# Side-chain swaps in a minibinder for a zinc-binding protein

The target is a zinc-binding protein from Methanomicrobiaceae.

Target sequence: MTDDESPVVLVTCSGISNTGKCTTRAAVQLRQRNPDLIDYHIAASGEGSMAVLEGLDPGSLRVIVIDGCEDFCGRKKAEQCGLVPAGHVVATDCGVVKSGMDEPKFADIEALCRAVKTKMHR

Starting binder: GSRRARELAEEAGEKFAIAIRRFPGFGDELARLRSELLAARRSAAVDRVIERLARLGNKSPALAEFITENGMMDLLDDAADELRRAEQ

The two are predicted to dock like this:
Amino acid sequence: MTDDESPVVLVTCSGISNTGKCTTRAAVQLRQRNPDLIDYHIAASGEGSMAVLEGLDPGSLRVIVIDGCEDFCGRKKAEQCGLVPAGHVVATDCGVVKSGMDEPKFADIEALCRAVKTKMHR
Amino acid sequence: GSRRARELAEEAGEKFAIAIRRFPGFGDELARLRSELLAARRSAAVDRVIERLARLGNKSPALAEFITENGMMDLLDDAADELRRAEQ
């Protein structure tokens, strides 16, 4: 099996801050717009969220972690579940400014989507 | 450059044309972006179109929804990526 055929998993922080919400919105947008590129989405904050991967070999998965900020909630969750990230994108590195629990701006969601797509094409 | 990049840009241009008619309050800005996209020869020019279109989406939830539903950002991203590969 080549890396191009590995199932792609997005693991998002998905917290309630604007940056965490941005990770959720980006993952939803990416899956909706690119169903052939993304096989699974798992929110780190979700109870039972890793259940969708049961029966899959963790080593067979291409895992891209999308975090809102340097708390790295998504990365920590992926590692706790035995997943090795192939890529890691952080919203605050893409220009998203933390602003409490505000709804994320369209342009911030799109900037994060774009950064994730760049990691997927590597 | 790339034939694929031109095809993607032309497809996105068709979506811009629809948006111009549907969102007359943004029509002049959308028309300028469409013109810049269709004239773009470098990935950087397409990147600027992406950034400006995204900022317009901040101003109007209805326009943001249209951009998303029509896959406009993906077409532009793919066109920029094709041009970027040709530049390397």
């Amino acid at each position: 099996m080549t890396d191009d055929e590995s199932p792609v998993v997005l693991v998002t922080c998905s917290g309630i801050s604007n940056t965490g919400k941005c990770t959720t919105r980006a993952a939803v947008q990416l899956r909706q717009r690119n169903p052939d590129l993304i096989d699974y989405h798992i929110a780190a904050s979700g109870e039972g969220s890793m259940a969708v991967l049961e029966g899959l070999d963790p080593g067979s998965l291409r895992v891209i972690v999308i975090d809102g900020c340097e708390d790295f909630c998504g990365r920590k969750k992926a590692e706790q579940c035995g997943l090795v990230p192939a890529g890691h994108v952080v919203a605050t590195d893409c220009g998203v400014v933390k602003s409490g629990m505000d709804e994320p701006k369209f342009a911030d969601i799109e900037a994060l989507c774009r950064a994730v797509k760049t990691k997927m094409h590597r | 450059g790339s034939r694929r990049a031109r095809e993607l840009a032309e497809e996105a241009g068709e979506k811009f044309a629809i948006a111009i008619r549907r969102f007359p309050g943004f029509g002049d800005e959308l028309a300028r972006l469409r013109s810049e996209l269709l004239a773009a020869r470098r990935s950087a020019a397409v990147d600027r179109v992406i950034e400006r279109l995204a900022r317009l989406g901040n101003k109007s939830p209805a326009l943001a929804e249209f951009i998303t539903e029509n896959g406009m950002m993906d077409l532009l991203d793919d066109a920029a990526d094709e041009l970027r590969r040709a530049e390397q």

Every structure and binding effect here is a computer prediction, not a measurement.

## Step 1

Problem: Binder D81, in helix 5, has no steady target contact. What does D to W at position 81 do?

Solution: Predicted binding is much stronger, and this design becomes the current lead. W81 rests against target H121, probably adding buried surface.

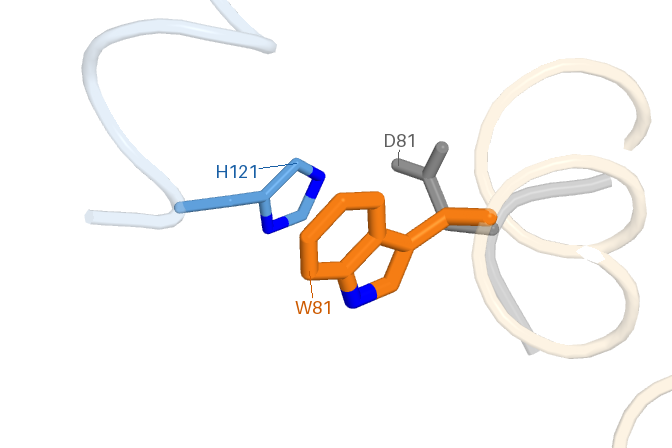
D to W at position 81 beside target H121, with the old side chain gray, the new one orange and target residues blue. These views use one predicted model apiece and draw its polar contacts as dashes; the description keeps to bonds found in a majority of the models.

## Step 2

Problem: Binder G57, in helix 3, grazes target F106. How does G to I at position 57 compare with the current lead?

Solution: The swap is predicted to impair binding severely and is dropped. No reliable bound arrangement emerges, perhaps because a bulky side chain has no room here.

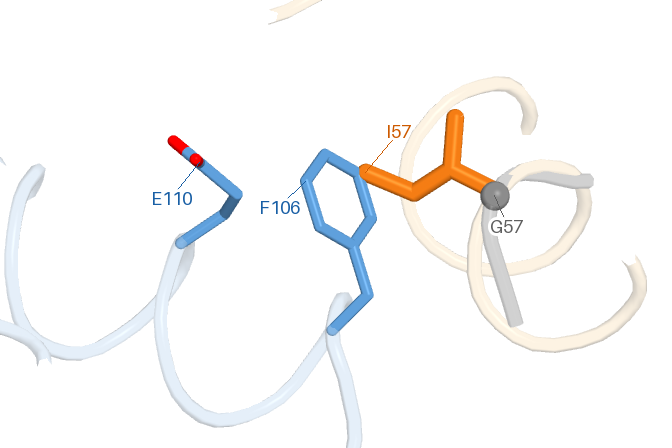
G to I at position 57, overlaid on the earlier pose, with target F106 and E110.

## Step 3

Problem: Binder D77, in helix 5, forms a salt bridge with target R114. What follows from D to K at position 77?

Solution: Predicted binding is far weaker, so D77 stays. The binder cannot be placed confidently; lysine may be repelled by target R114 and K117.

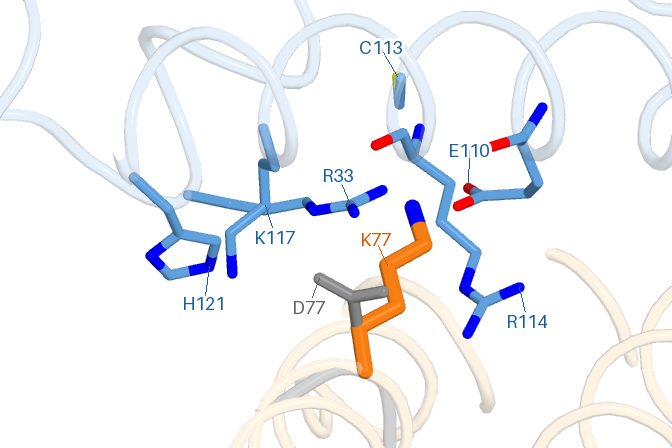
D to K at position 77, overlaid on the earlier pose, with target residues including R114 and K117.

## Step 4

Problem: Binder D74, in helix 5, lies against target R33 and forms salt bridges with it and K117. How does D to Q at position 74 fare?

Solution: It is predicted to be strongly deleterious and is discarded. Glutamine still touches R33 and hydrogen-bonds to its backbone, but this apparently cannot replace the charge pairing.

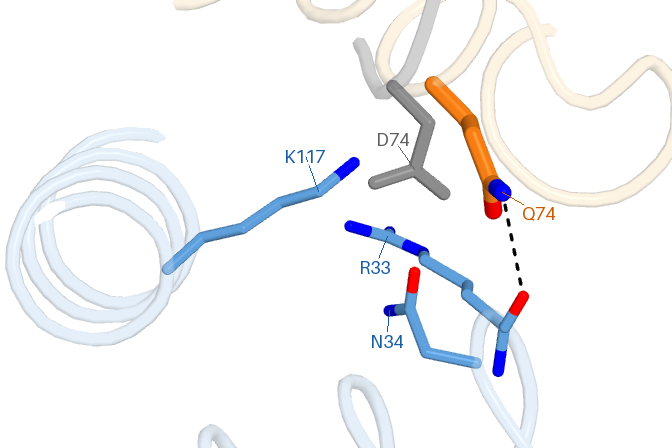
D to Q at position 74, with target R33, N34 and K117.

## Step 5

Problem: Binder M73, in helix 5, sits against target F106 and E110. What does M to R at position 73 do?

Solution: The variant is expected to be a much weaker binder, so M73 stays. Arginine hydrogen-bonds to target Q29, pairs with E110 and touches C113 and R114. Binder A54 and T68 also reach target E110 and Q29, respectively. However, position 73 leaves F106 and binder D74 stops packing against target R33, losses that may outweigh the gains.

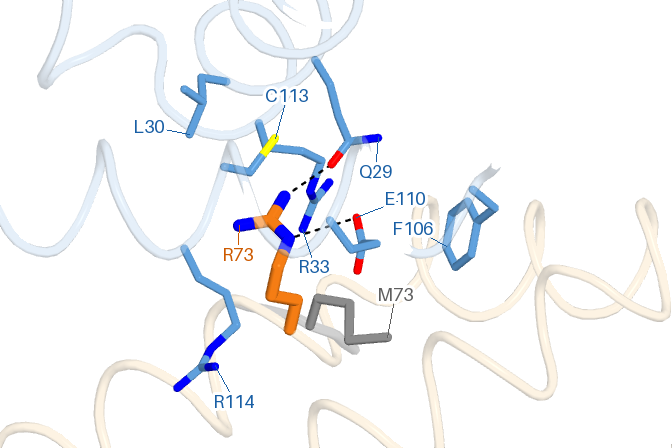
M to R at position 73, with target residues including Q29, F106 and E110.

## Step 6

Problem: Binder D78, in helix 5, makes a salt bridge with target K117. What about D to Y at position 78?

Solution: This swap is predicted to weaken binding and is not kept. Tyrosine hydrogen-bonds to target N34, and binder D77 now touches K117, but the lost salt bridge seems to matter more.

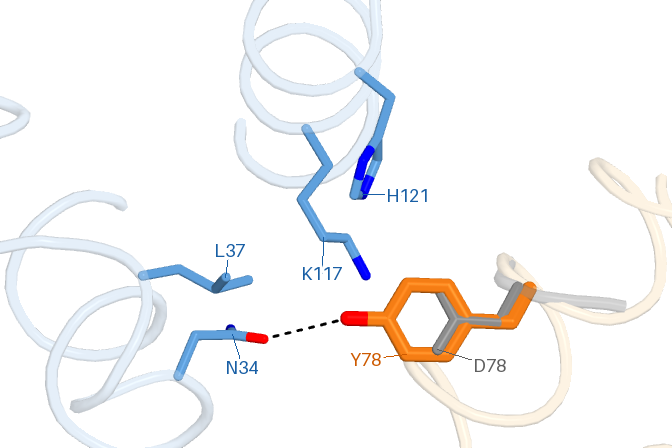
D to Y at position 78, with target N34, L37, K117 and H121.

## Step 7

Problem: Binder A40, in a loop, has no lasting target contact. What does A to S at position 40 change?

Solution: It is predicted to be neutral, and the current lead stands. Serine also stays off the target, which likely explains the result.

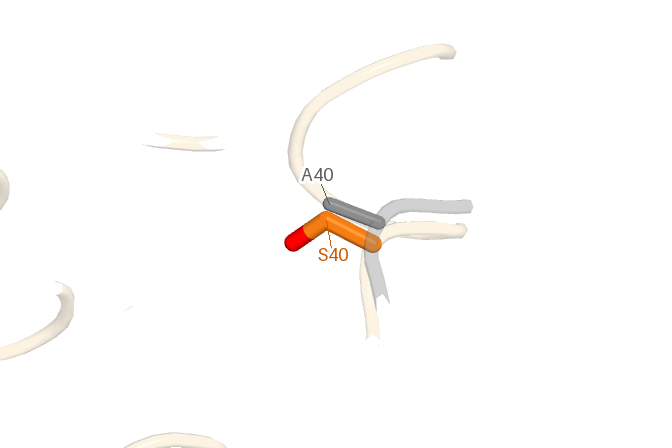
A to S at position 40, with no target residue close enough to draw.

## Step 8

Problem: Binder I50, in helix 3, leans on target R114. How does I to Q at position 50 fare?

Solution: Predicted binding is weaker, so I50 remains. Glutamine hardly reaches R114, which trades its salt bridge with binder D77 for one with binder E51, while D77 settles against target K117. Reduced nonpolar packing may be the cost.

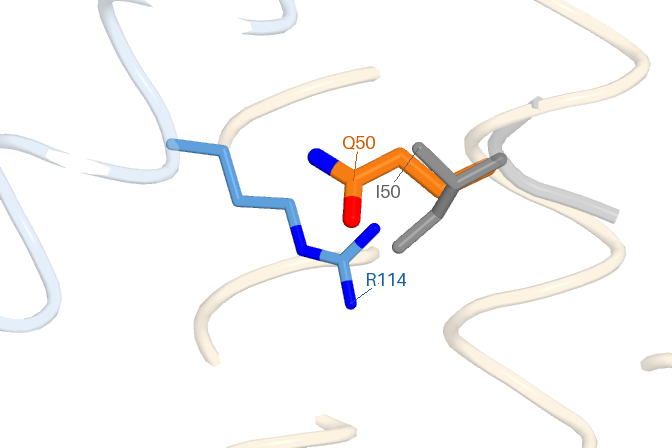
I to Q at position 50, with target R114.

## Step 9

Problem: Binder N58, in helix 3, hydrogen-bonds to the backbone of target F106 and A107 and rests on A107. What follows from N to V at position 58?

Solution: The swap is predicted to weaken binding greatly and is dropped. No dependable complex emerges, plausibly because valine's side chain cannot make those hydrogen bonds.

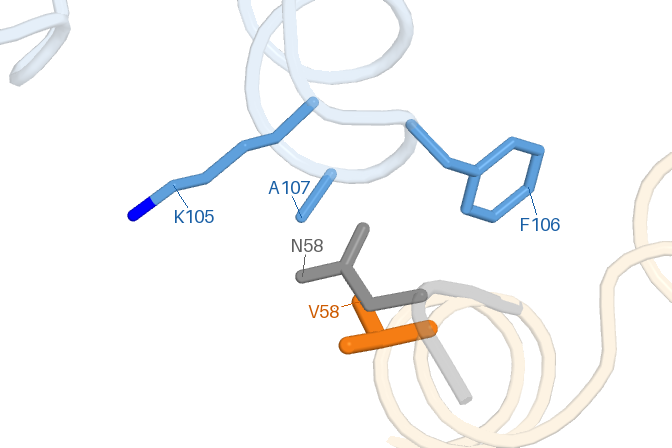
N to V at position 58, with target K105, F106 and A107.

## Step 10

Problem: Binder A64, in helix 4, touches target F106. What does A to W at position 64 do?

Solution: Predicted binding is much weaker, and A64 stays. The binder's placement becomes uncertain; tryptophan is probably too large for the space beside F106.

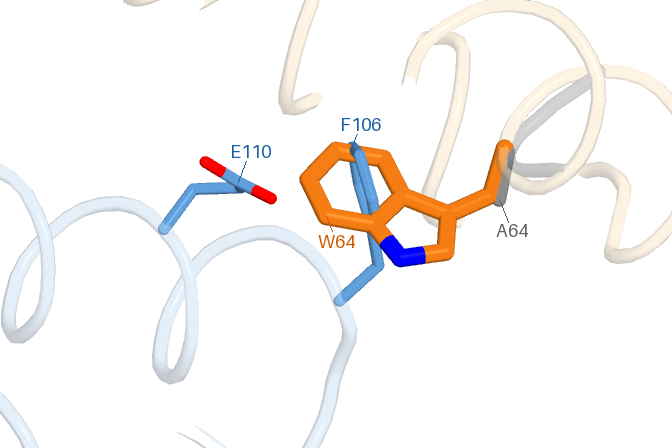
A to W at position 64, overlaid on the earlier pose, with target F106 and E110.

## Step 11

Problem: With binder A64 still against target F106, how does A to T at position 64 fare?

Solution: It is predicted to be deleterious and is set aside. Threonine keeps the F106 contact and binder A54 gains one, so contacts alone do not explain this. A branched, polar side chain may fit less well.

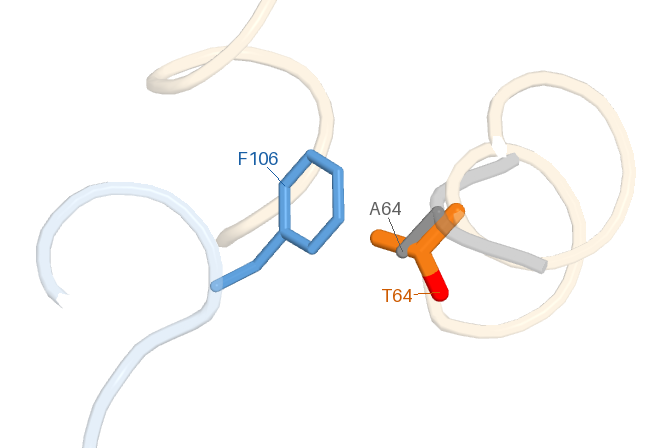
A to T at position 64, with target F106.

## Step 12

Problem: Binder G57 only brushes target F106. What about G to Y at position 57?

Solution: This variant is expected to be a far weaker binder, so glycine remains. As with isoleucine, no trustworthy arrangement is found, suggesting that helix 3 must approach the target closely.

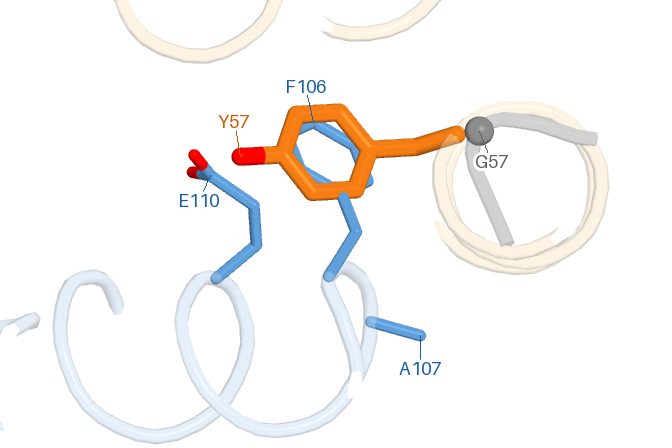
G to Y at position 57, overlaid on the earlier pose, with target F106, A107 and E110.

## Step 13

Problem: Binder D74 pairs with target R33 and K117. What does D to T at position 74 do?

Solution: It is predicted to impair binding sharply and is discarded. Threonine merely grazes R33 and, like glutamine, lacks the negative charge this site appears to need.

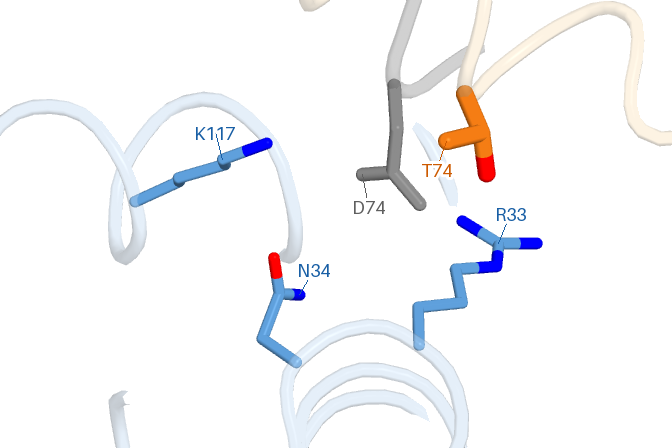
D to T at position 74, with target R33, N34 and K117.

## Step 14

Problem: Binder A54, in helix 3, nestles against target A107. How does A to E at position 54 fare?

Solution: Predicted binding is much weaker, so A54 stays. The complex cannot be modelled confidently. Glutamate may crowd this spot or be repelled by target E110.

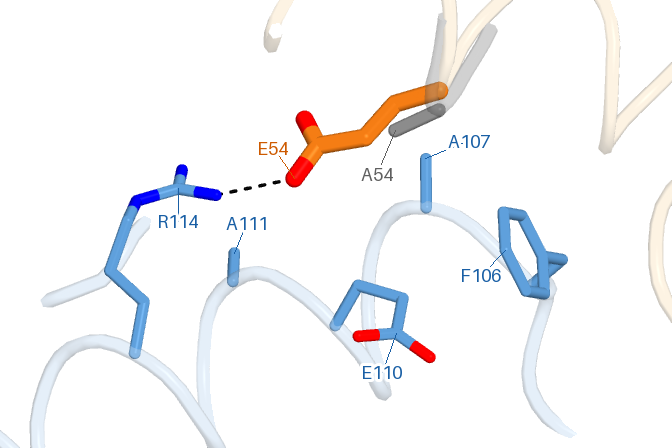
A to E at position 54, with target residues including A107 and E110.

## Step 15

Problem: Binder N58 hydrogen-bonds to the target backbone at F106 and A107. What follows from N to F at position 58?

Solution: The swap is predicted to be highly deleterious and is dropped. Like valine, phenylalanine yields no reliable placement, which points to the missing hydrogen bonds.

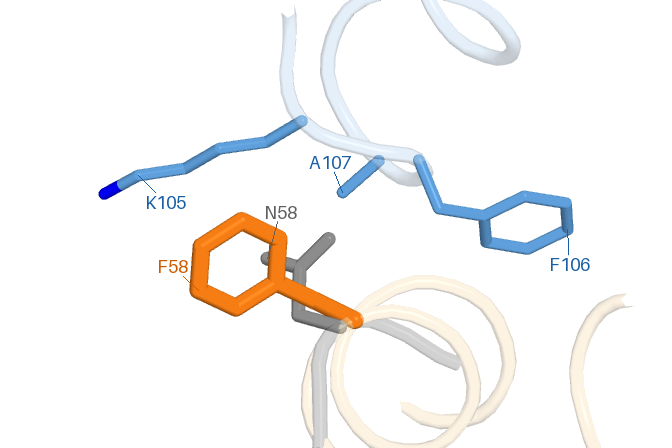
N to F at position 58, overlaid on the earlier pose, with target K105, F106 and A107.

## Step 16

Problem: Binder I67, in helix 4, lies against target F106. What does I to F at position 67 do?

Solution: It is predicted to weaken binding, so I67 remains. The new ring still meets F106, as binder A54 now does too. The contacts offer no clear cause, though the ring's shape may fit less well.

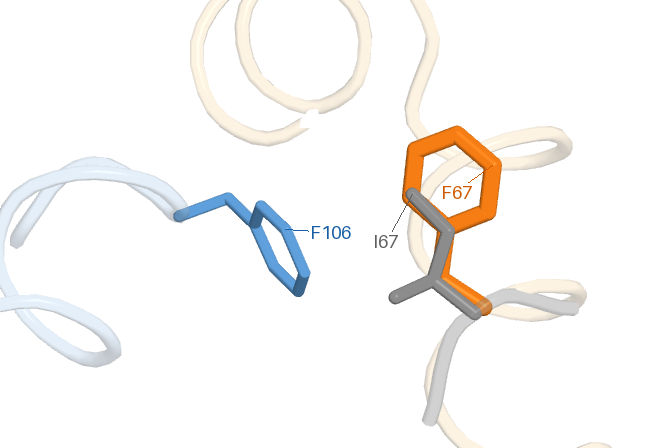
I to F at position 67, with target F106.

## Step 17

Problem: Binder D74 bridges target R33 and K117. How does D to R at position 74 fare?

Solution: Predicted binding is far weaker, and D74 stays. No convincing complex emerges, probably because arginine brings a positive charge between positive partners.

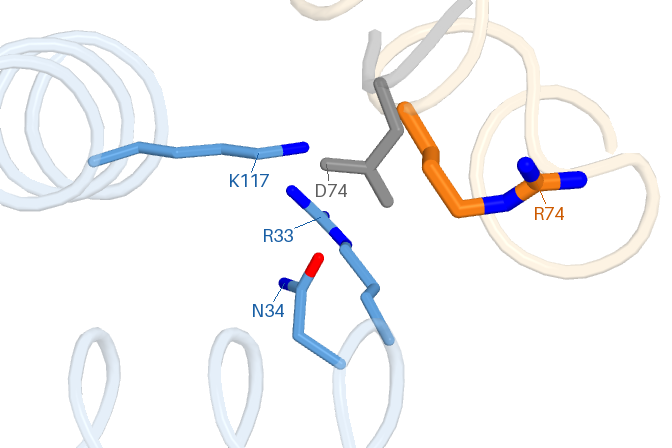
D to R at position 74, with target R33, N34 and K117.

## Step 18

Problem: Binder D78 pairs with target K117. What about D to Q at position 78?

Solution: The variant is expected to be a weaker binder and is not kept. Glutamine holds no steady target contact, again suggesting that the salt bridge contributes.

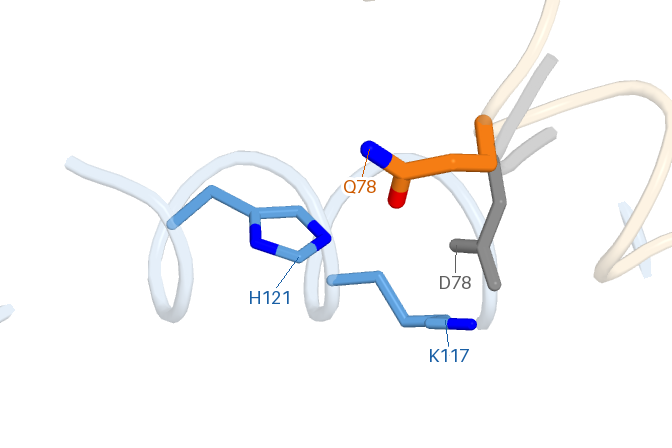
D to Q at position 78, with target K117 and H121.

## Step 19

Problem: Binder D77 pairs with target R114. What does D to W at position 77 do?

Solution: The swap is predicted to improve binding and joins the current lead. Tryptophan lies across target R114, K117, T118 and H121. R114 loses its salt bridges to binder positions 47 and 77, but also its closeness to the like-charged binder R84. Broad packing, perhaps helped by reduced repulsion, seems to outweigh the losses. Lysine's result here therefore probably reflects more than the missing salt bridge.

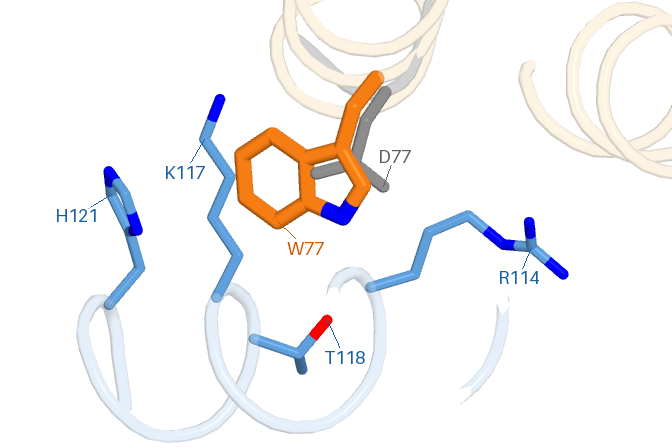
D to W at position 77, with target R114, K117, T118 and H121.

## What the target wants

The best design carries D to W at positions 77 and 81, and its predicted binding is much stronger than the starting binder's.

Final binder: GSRRARELAEEAGEKFAIAIRRFPGFGDELARLRSELLAARRSAAVDRVIERLARLGNKSPALAEFITENGMMDLLWDAAWELRRAEQ

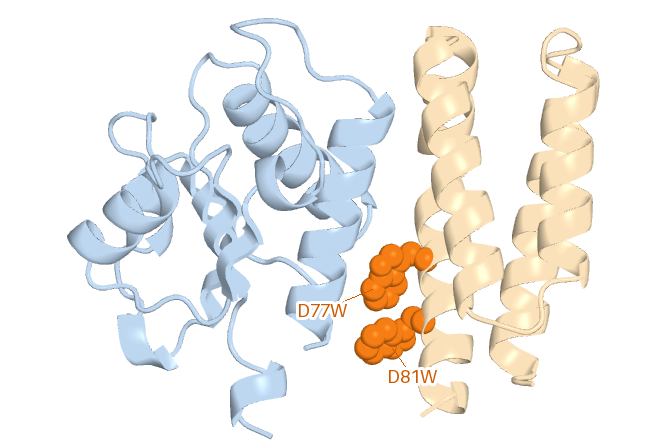
The whole final complex, with the target pale blue, the binder pale orange and side chains that differ from the start as orange spheres.

Around target F106 and A107, the predictions favor a close fit: small binder residues at G57, A54 and A64, nonpolar I67 and M73, and N58 for hydrogen bonds to the target backbone. Toward target R33 and K117, they favor negative charge at binder D74 and, less critically, D78. Along the target helix from R114 to H121, they favor packing by binder I50 and the large aromatic rings of W77 and W81.

The predictions argue against added bulk near target F106 and A107, nonpolar replacements for binder N58, polar replacements for binder I50 or M73, loss of the acid at 74 or 78, and positive charge at 74 or 77.